Shaping a nanobody against a YbaB/EbfC family protein from Methylobacter

The surface this nanobody covers has two parts: the flanks of two helices, where leucines and alanines lie among charged side chains, and a neighbouring stretch of strand. It belongs to a YbaB/EbfC family nucleoid-associated protein from Methylobacter. All the structures and binding outcomes described here come from computation, and none from measurement.

The target sequence: MKGNFMLKPKSKKKMNPQELGKIYKRQLDQAKQEFEQLEFPCESEGGEVKVVLTGRREIKTLTLAPEIMQGEKDRAEGLIIAVINQALTTVRDANIQLTDAVAKKFNAQYG

The starting nanobody: QVQLVESGGGLVQPGRSLRLSCAASGYPFGNPPMAWYRQAPGKQRELVASILLASFTDYADSVKGRFTISRDNGKNTVYLQMNSLKPEDTAVYYCNVVATNYWGQGTQVTVSS

Here is the predicted structure of the unmutated complex.
Amino acid sequence: MKGNFMLKPKSKKKMNPQELGKIYKRQLDQAKQEFEQLEFPCESEGGEVKVVLTGRREIKTLTLAPEIMQGEKDRAEGLIIAVINQALTTVRDANIQLTDAVAKKFNAQYG
Amino acid sequence: QVQLVESGGGLVQPGRSLRLSCAASGYPFGNPPMAWYRQAPGKQRELVASILLASFTDYADSVKGRFTISRDNGKNTVYLQMNSLKPEDTAVYYCNVVATNYWGQGTQVTVSS
């Protein structure tokens, strides 16, 4: 048995590829616009540095504990960089998961 | 410190319902994507449901049609409505901020006759 293809359930619409592409792009753009308003908290292990990033990858808040403000400059800078980079990674990974979810939902509806 | 606290677990008979809550507290908590996981004894933690956006939820096949994830951003709370509970739903349920290591301590759900 070779080349067996399963037809989609009757609940799925048949459209030409150009129409499907436009629908997919619109759904993806709408989801990304909503994603940009999400906020992502991240903090260092001891809570000395806290950030909140938006889904636009913009820093909304940065909070430094008094101890870090009075300590070594290089340590403070290193913690700040690490927390921001971790927060950026979190936002990127969440966006990838959103993109996958949009594709999955689209395929369930039309594919 | 950002903290996630689950509640609403308990012992129930098969076929009954429970509603779990996950309250976020601490540093001004944003509204990130959230998920519920569960871990039965001797098993790996598994994804149960996620809410990435209000209109983008996903569920494990074993709970589709029975469980519903929702959120109230005004209260920094995520819910899991669990209907038609089965013994195989017995587990500790954890909430999680997606793509992070922010986890709650868990709430026990036991479904037994």

Numbering runs sequentially along each chain, without an antibody numbering scheme. Every mutation is in the binder, and each trial is compared with the reference, meaning the best design up to that point. At the outset, the binder's CDR1 loop lies along target residues Leu38 to Pro41, CDR2 rests on the helices, and CDR3 reaches the target's Thr90 and Glu43.

The first trial is p.Pro33Trp, and the predicted bond with the target is weaker than in the reference. This CDR1 proline packs against the target's Leu38 and Phe40. With tryptophan, the model cannot settle on an arrangement of the complex, so there are no new contacts to trust. The large indole may simply not fit where the small ring does.

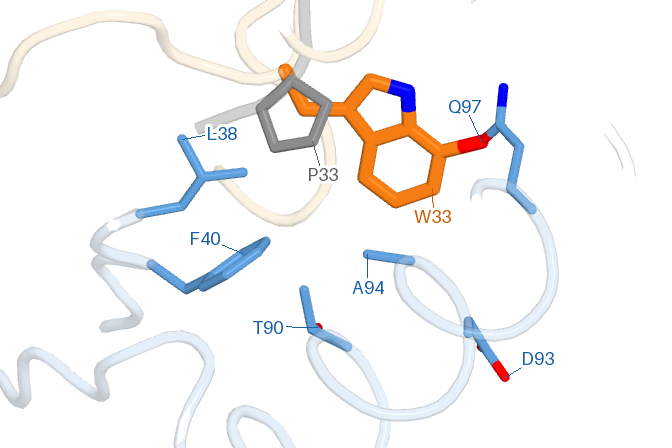
The p.Pro33Trp site near target Leu38 and Phe40, with the old side chain in gray, the new one in orange and target residues in blue. Each close-up shows one of several predicted models, with close polar atoms joined by dashes; a bond that most other predictions lack is treated as absent in the text.

In simulations of the complex, the p.Thr100Pro variant binds far less favorably than the reference. Thr100, in CDR3, rests on the target's Thr90, and the variant has no dependable placement. Proline removes both a hydroxyl and a backbone NH while restricting the chain, any of which could unsettle the loop.

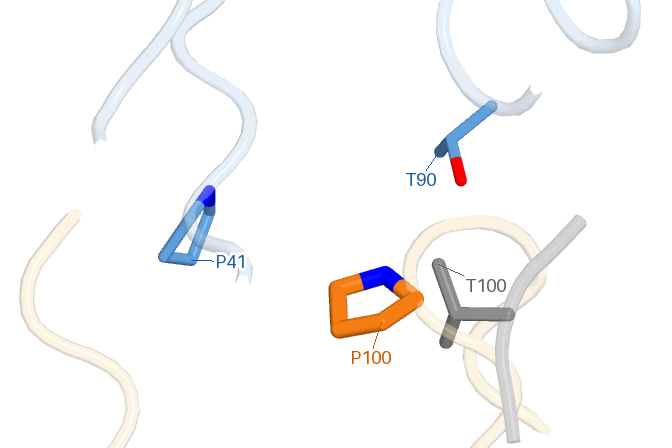
The p.Thr100Pro mutation with target Pro41 and Thr90.

The p.Leu53Tyr mutation leaves the binder's modelled hold on the target much looser. Leu53 in CDR2 nestles among the target's Ala31, Glu34, Leu38 and Leu98, a mostly nonpolar spot where the helices meet. Where the tyrosine variant sits is uncertain, but a long, flat ring with a polar tip seems a poor match for this space.

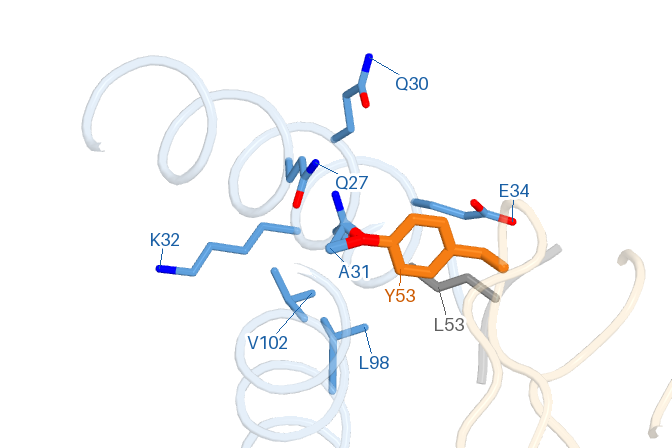
The p.Leu53Tyr mutation among target residues including Ala31, Glu34 and Leu98.

For p.Leu53Asn, the model expects binding to fall, and again it offers no reliable pose. Asparagine is near leucine in size but would bring a polar amide against the target's Leu38 and Leu98. Together, the two substitutions suggest that this position needs both moderate size and a greasy surface.

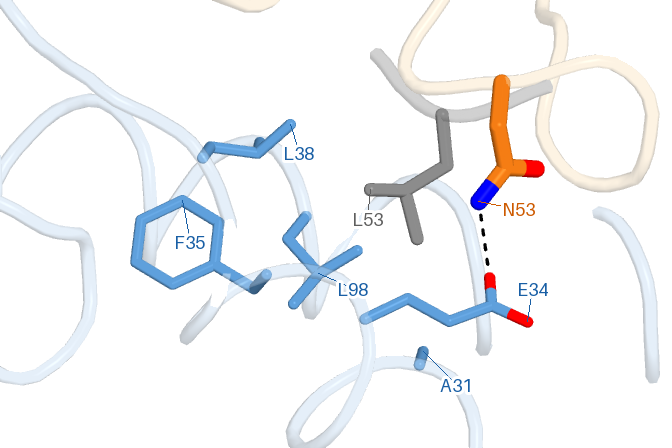
The p.Leu53Asn mutation with target Ala31, Glu34, Phe35, Leu38 and Leu98.

The binder with p.Asn31His is predicted to be a comparable hit to the reference. Asn31 in CDR1 makes a backbone-to-backbone hydrogen bond with the target's Glu39. Histidine only grazes Leu38 and Glu39, and the binder's Thr100 also comes off target Thr90. The contacts do not explain why these losses cost so little. With no gain, asparagine stays.

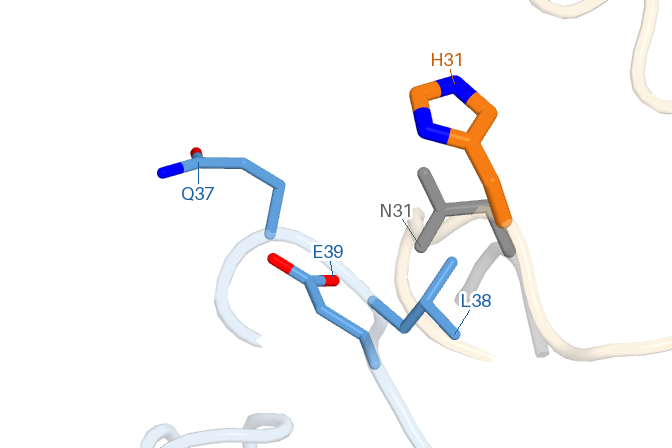
The p.Asn31His mutation beside target Gln37, Leu38 and Glu39.

With p.Pro33Ile, predicted binding is judged far worse. Isoleucine is hydrophobic and might seem suited to the target's Leu38 and Phe40, yet no credible complex emerges. Since tryptophan also does poorly here, the likely requirement is proline's compact shape or the bend it gives the backbone.

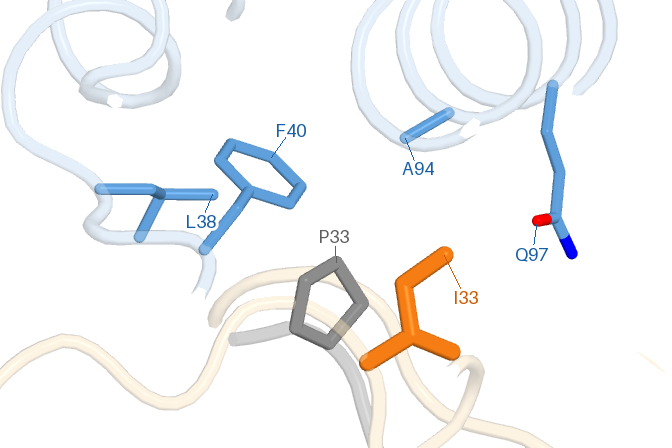
The p.Pro33Ile mutation with target Leu38, Phe40, Ala94 and Gln97.

In the p.Tyr102Glu variant, the computed bond with the target is much weaker. Tyr102 in CDR3 lies along the target's Pro41, Cys42 and Glu43, and hydrogen bonds to both the backbone and the side chain of Glu43. The variant's position is unresolved. Glutamate gives up the ring and the hydroxyl, and its negative charge would probably be repelled by Glu43.

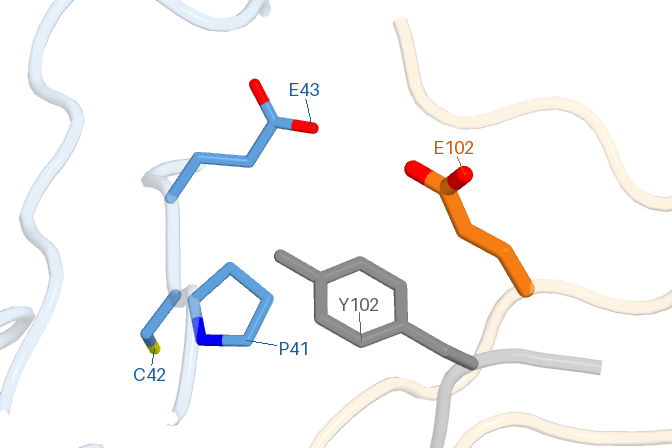
The p.Tyr102Glu mutation beside target Pro41, Cys42 and Glu43.

Simulated with the target, the p.Phe56Asn variant binds much less favorably than the reference. Phe56 in CDR2 covers the target's Ala31, Leu98, Ala101, Val102 and Lys105. The model finds no convincing fit with asparagine, plausibly because a small polar group has little to offer this largely hydrocarbon patch.

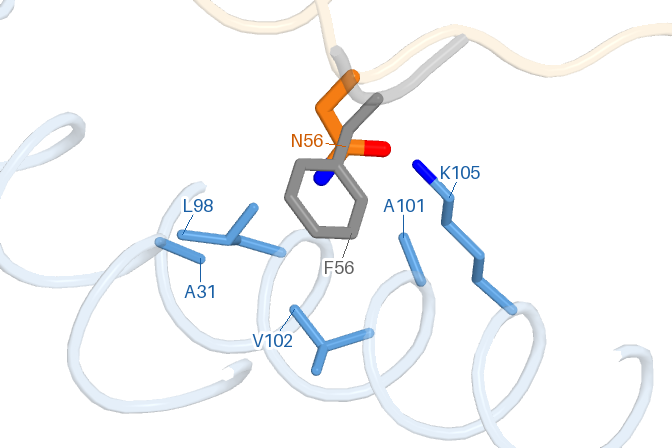
The p.Phe56Asn variant laid onto the earlier design's pose, with target Ala31, Leu98, Ala101, Val102 and Lys105.

The p.Thr100Arg mutation loosens the predicted hold greatly. The threonine's contact with target Thr90 gives way to a complex too uncertain to interpret. Arginine keeps a normal backbone, unlike proline, so its trouble may be a long, charged side chain where a short one fits.

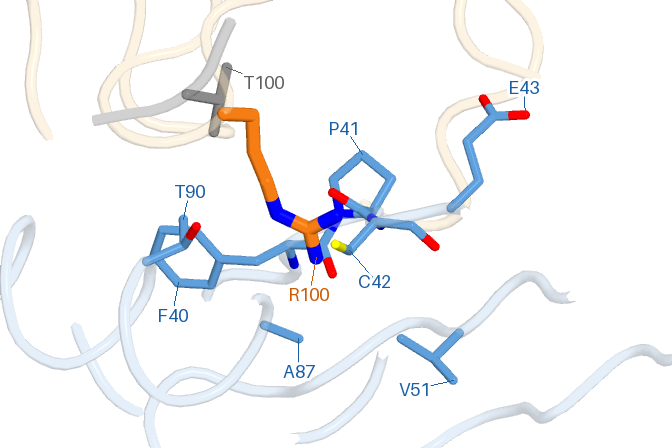
The p.Thr100Arg variant laid onto the earlier design's pose, with target residues including Phe40, Glu43 and Thr90.

For p.Asn31Gln, binding is expected to drop. Like histidine, glutamine loses the backbone hydrogen bond to the target's Glu39 and merely brushes Leu38 and Glu39. This time the binder's Pro32 also stops packing on target Phe40. That extra loss might be why glutamine fares worse than histidine, though the lost bond alone cannot be.

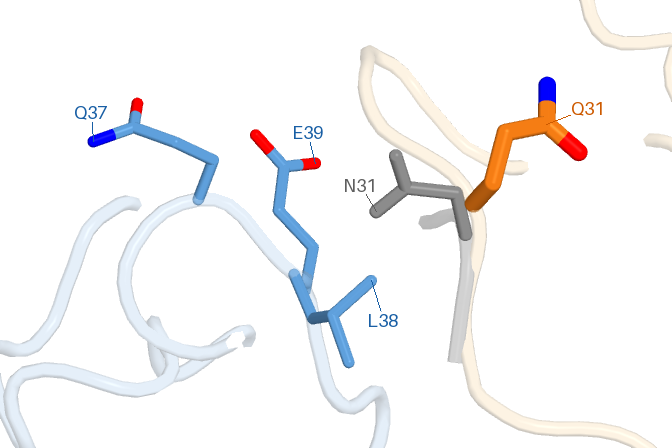
The p.Asn31Gln mutation beside target Gln37, Leu38 and Glu39.

The binder carrying p.Gly30Glu is a far weaker hit in the model. Gly30 in CDR1 makes only glancing contact with the target's Glu39 and Pro41, and the variant cannot be placed with confidence. Glutamate could repel Glu39, or the loop may need a backbone shape that glycine adopts most easily.

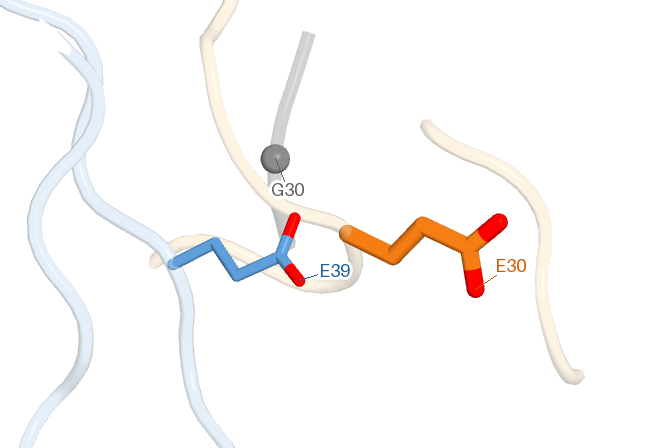
The p.Gly30Glu variant laid onto the earlier design's pose, with target Glu39.

The p.Thr100His variant's computed binding is judged much worse than the reference's, and its pose is in doubt. A ring, a long cation and a proline have now all fared badly in place of threonine. The inference is that a small side chain on an ordinary backbone suits the approach to target Thr90.

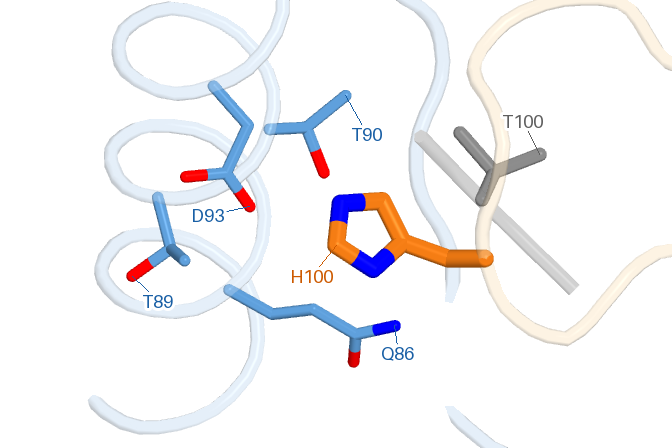
The p.Thr100His mutation with target Gln86, Thr89, Thr90 and Asp93.

With p.Asp58Tyr, the predicted bond is far weaker than in the reference. Asp58 in CDR2 packs against the target's Lys104 and forms a salt bridge with it. The tyrosine variant yields no trustworthy geometry. A neutral ring cannot make that ion pair, which points to the negative charge mattering, although added bulk could also contribute.

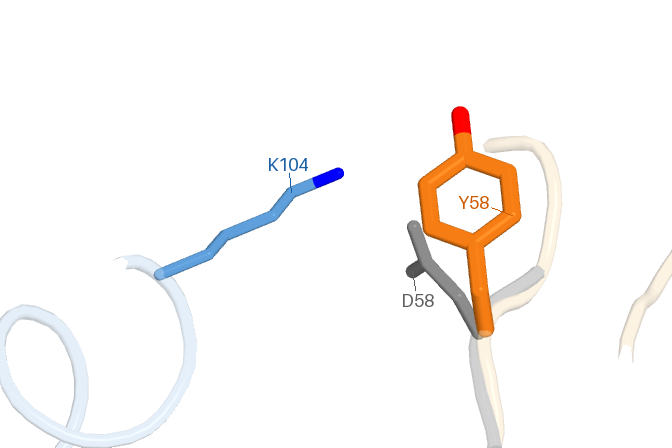
The p.Asp58Tyr variant laid onto the earlier design's pose, with target Lys104.

In simulation, the p.Gly30Pro variant binds far less favorably, with no settled position on the target. Proline is uncharged, so repulsion from the target's Glu39 cannot account for both results at this site. A shared explanation is that CDR1 needs glycine's freedom or its lack of a side chain.

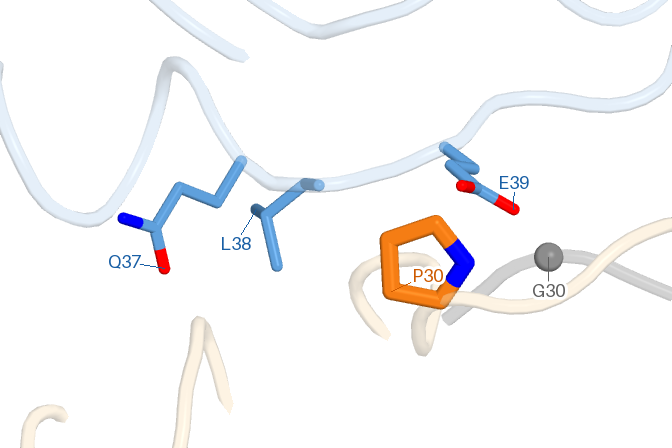
The p.Gly30Pro variant laid onto the earlier design's pose, with target Gln37, Leu38 and Glu39.

The p.Pro32Gly mutation leaves the modelled hold looser. Pro32 in CDR1 lies against the target's Glu39, Phe40 and Pro41, while the glycine variant's placement is unreliable. Removing the side chain takes away contact surface and probably makes the loop floppier.

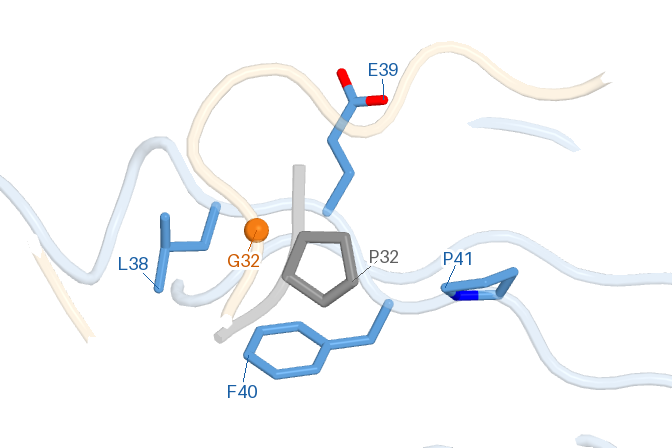
The p.Pro32Gly mutation with target Leu38, Glu39, Phe40 and Pro41.

For p.Asn101Asp, the model expects binding to rise sharply. Neither asparagine nor aspartate at this CDR3 position touches the target steadily, and the changes appear elsewhere. The binder's Gln1 and Ala54 gain backbone hydrogen bonds to target Glu43 and Glu34 respectively, and its Leu53 now packs on Phe35. Meanwhile, binder Ser55 loses its backbone bond to Lys105, Phe56 leaves Ala31, and Tyr102 leaves Pro41.

The effect looks indirect, perhaps through loop shape or overall charge, but the contacts do not establish a cause. This variant becomes the reference.

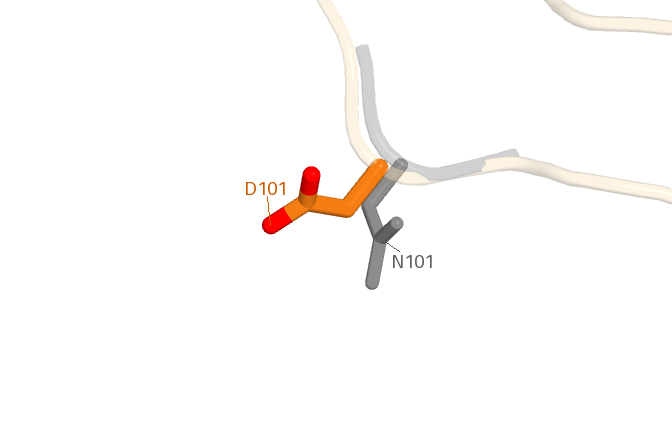
The p.Asn101Asp mutation, with no target residue close enough to be drawn.

The binder with p.Phe56Leu added is predicted to be a stronger hit than the new reference. Phenylalanine covers the target's Leu98, Ala101, Val102 and Lys105, whereas leucine keeps only Leu98 and Ala101. Nearby, the binder's Leu52 picks up packing on Gln97, Asp58 packs on Lys104, and Tyr59 makes a backbone hydrogen bond to that same lysine. Backbone bonds from binder Gln1 to Glu43, and from Ala54 and Ser55 to Glu34, disappear.

Set beside the asparagine result, this suggests that the position needs a hydrophobic side chain but not an aromatic one, and that a smaller one may let CDR2 settle closer to Lys104. The mutation is carried forward along with p.Asn101Asp.

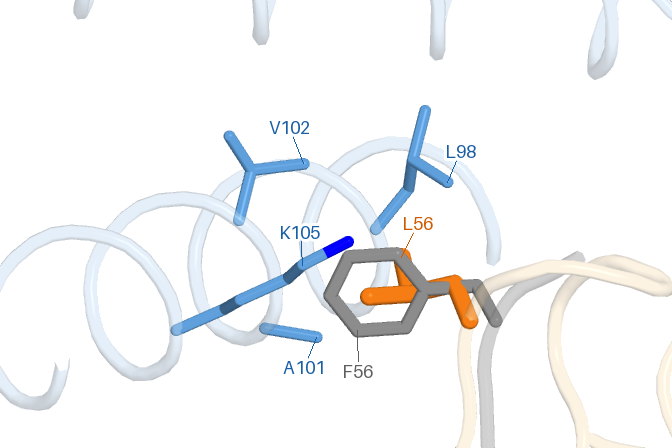
The p.Phe56Leu mutation with target Leu98, Ala101, Val102 and Lys105.

Adding p.Pro32Thr gives a variant whose predicted binding is judged better than the reference's. Proline here packs on the target's Phe40 and Pro41, and threonine trades that for a hydrogen bond to the backbone of Glu39. The binder's Tyr27 also joins the interface, hydrogen bonding to Glu39 and packing on Pro41 and Val52. In exchange, binder Val2 loses its backbone bond to Glu43, and Asn31 gives up its packing on Leu38 and a hydrogen bond to the Glu39 backbone.

Threonine can donate a hydrogen bond, which proline cannot, and it restrains the chain more than glycine does. That combination may be why it helps where glycine hurts. This mutation is kept too.

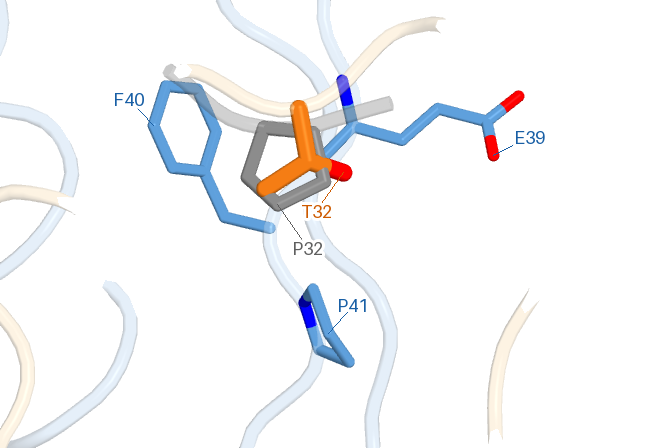
The p.Pro32Thr mutation with target Glu39, Phe40 and Pro41.

The best design overall therefore carries p.Pro32Thr, p.Phe56Leu and p.Asn101Asp. It is predicted to bind far better than the starting nanobody, and the model is confident about its interface.

The final sequence: QVQLVESGGGLVQPGRSLRLSCAASGYPFGNTPMAWYRQAPGKQRELVASILLASLTDYADSVKGRFTISRDNGKNTVYLQMNSLKPEDTAVYYCNVVATDYWGQGTQVTVSS

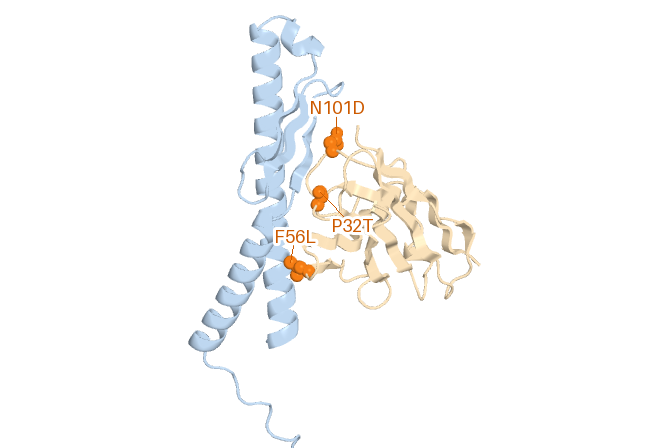
The whole final complex, with the target in pale blue, the binder in pale orange and the side chains that differ from the start as orange spheres.

On the target's helices, the predictions favor medium-sized aliphatic side chains. Binder Leu53 fits among Ala31, Glu34, Phe35, Leu38 and Leu98, while Leu52 and Leu56 also close around Leu98. Negative charge suits the target's Lys104, which forms salt bridges with binder Asp58 and framework Asp61 in the final model.

Along the strand, they favor hydrogen bonding partners. The binder's Tyr27, Asn31 and Thr32 all engage target Glu39, and Tyr102 bonds to the backbone of Glu43. Binder Gly30 and Pro33 are best kept, probably for their effect on the shape of CDR1. In CDR3, the small Ala99 and Thr100 sit against target Thr90, and aspartate is preferred at position 101 despite making no steady contact.

The predictions argue against bulkier replacements at binder positions 33, 53 and 100, proline at 30 or 100, and glycine at 32. They also disfavor polar residues at 53 and 56, acidic ones at 30 and 102 near the target's glutamates, and trading away the charge that faces Lys104.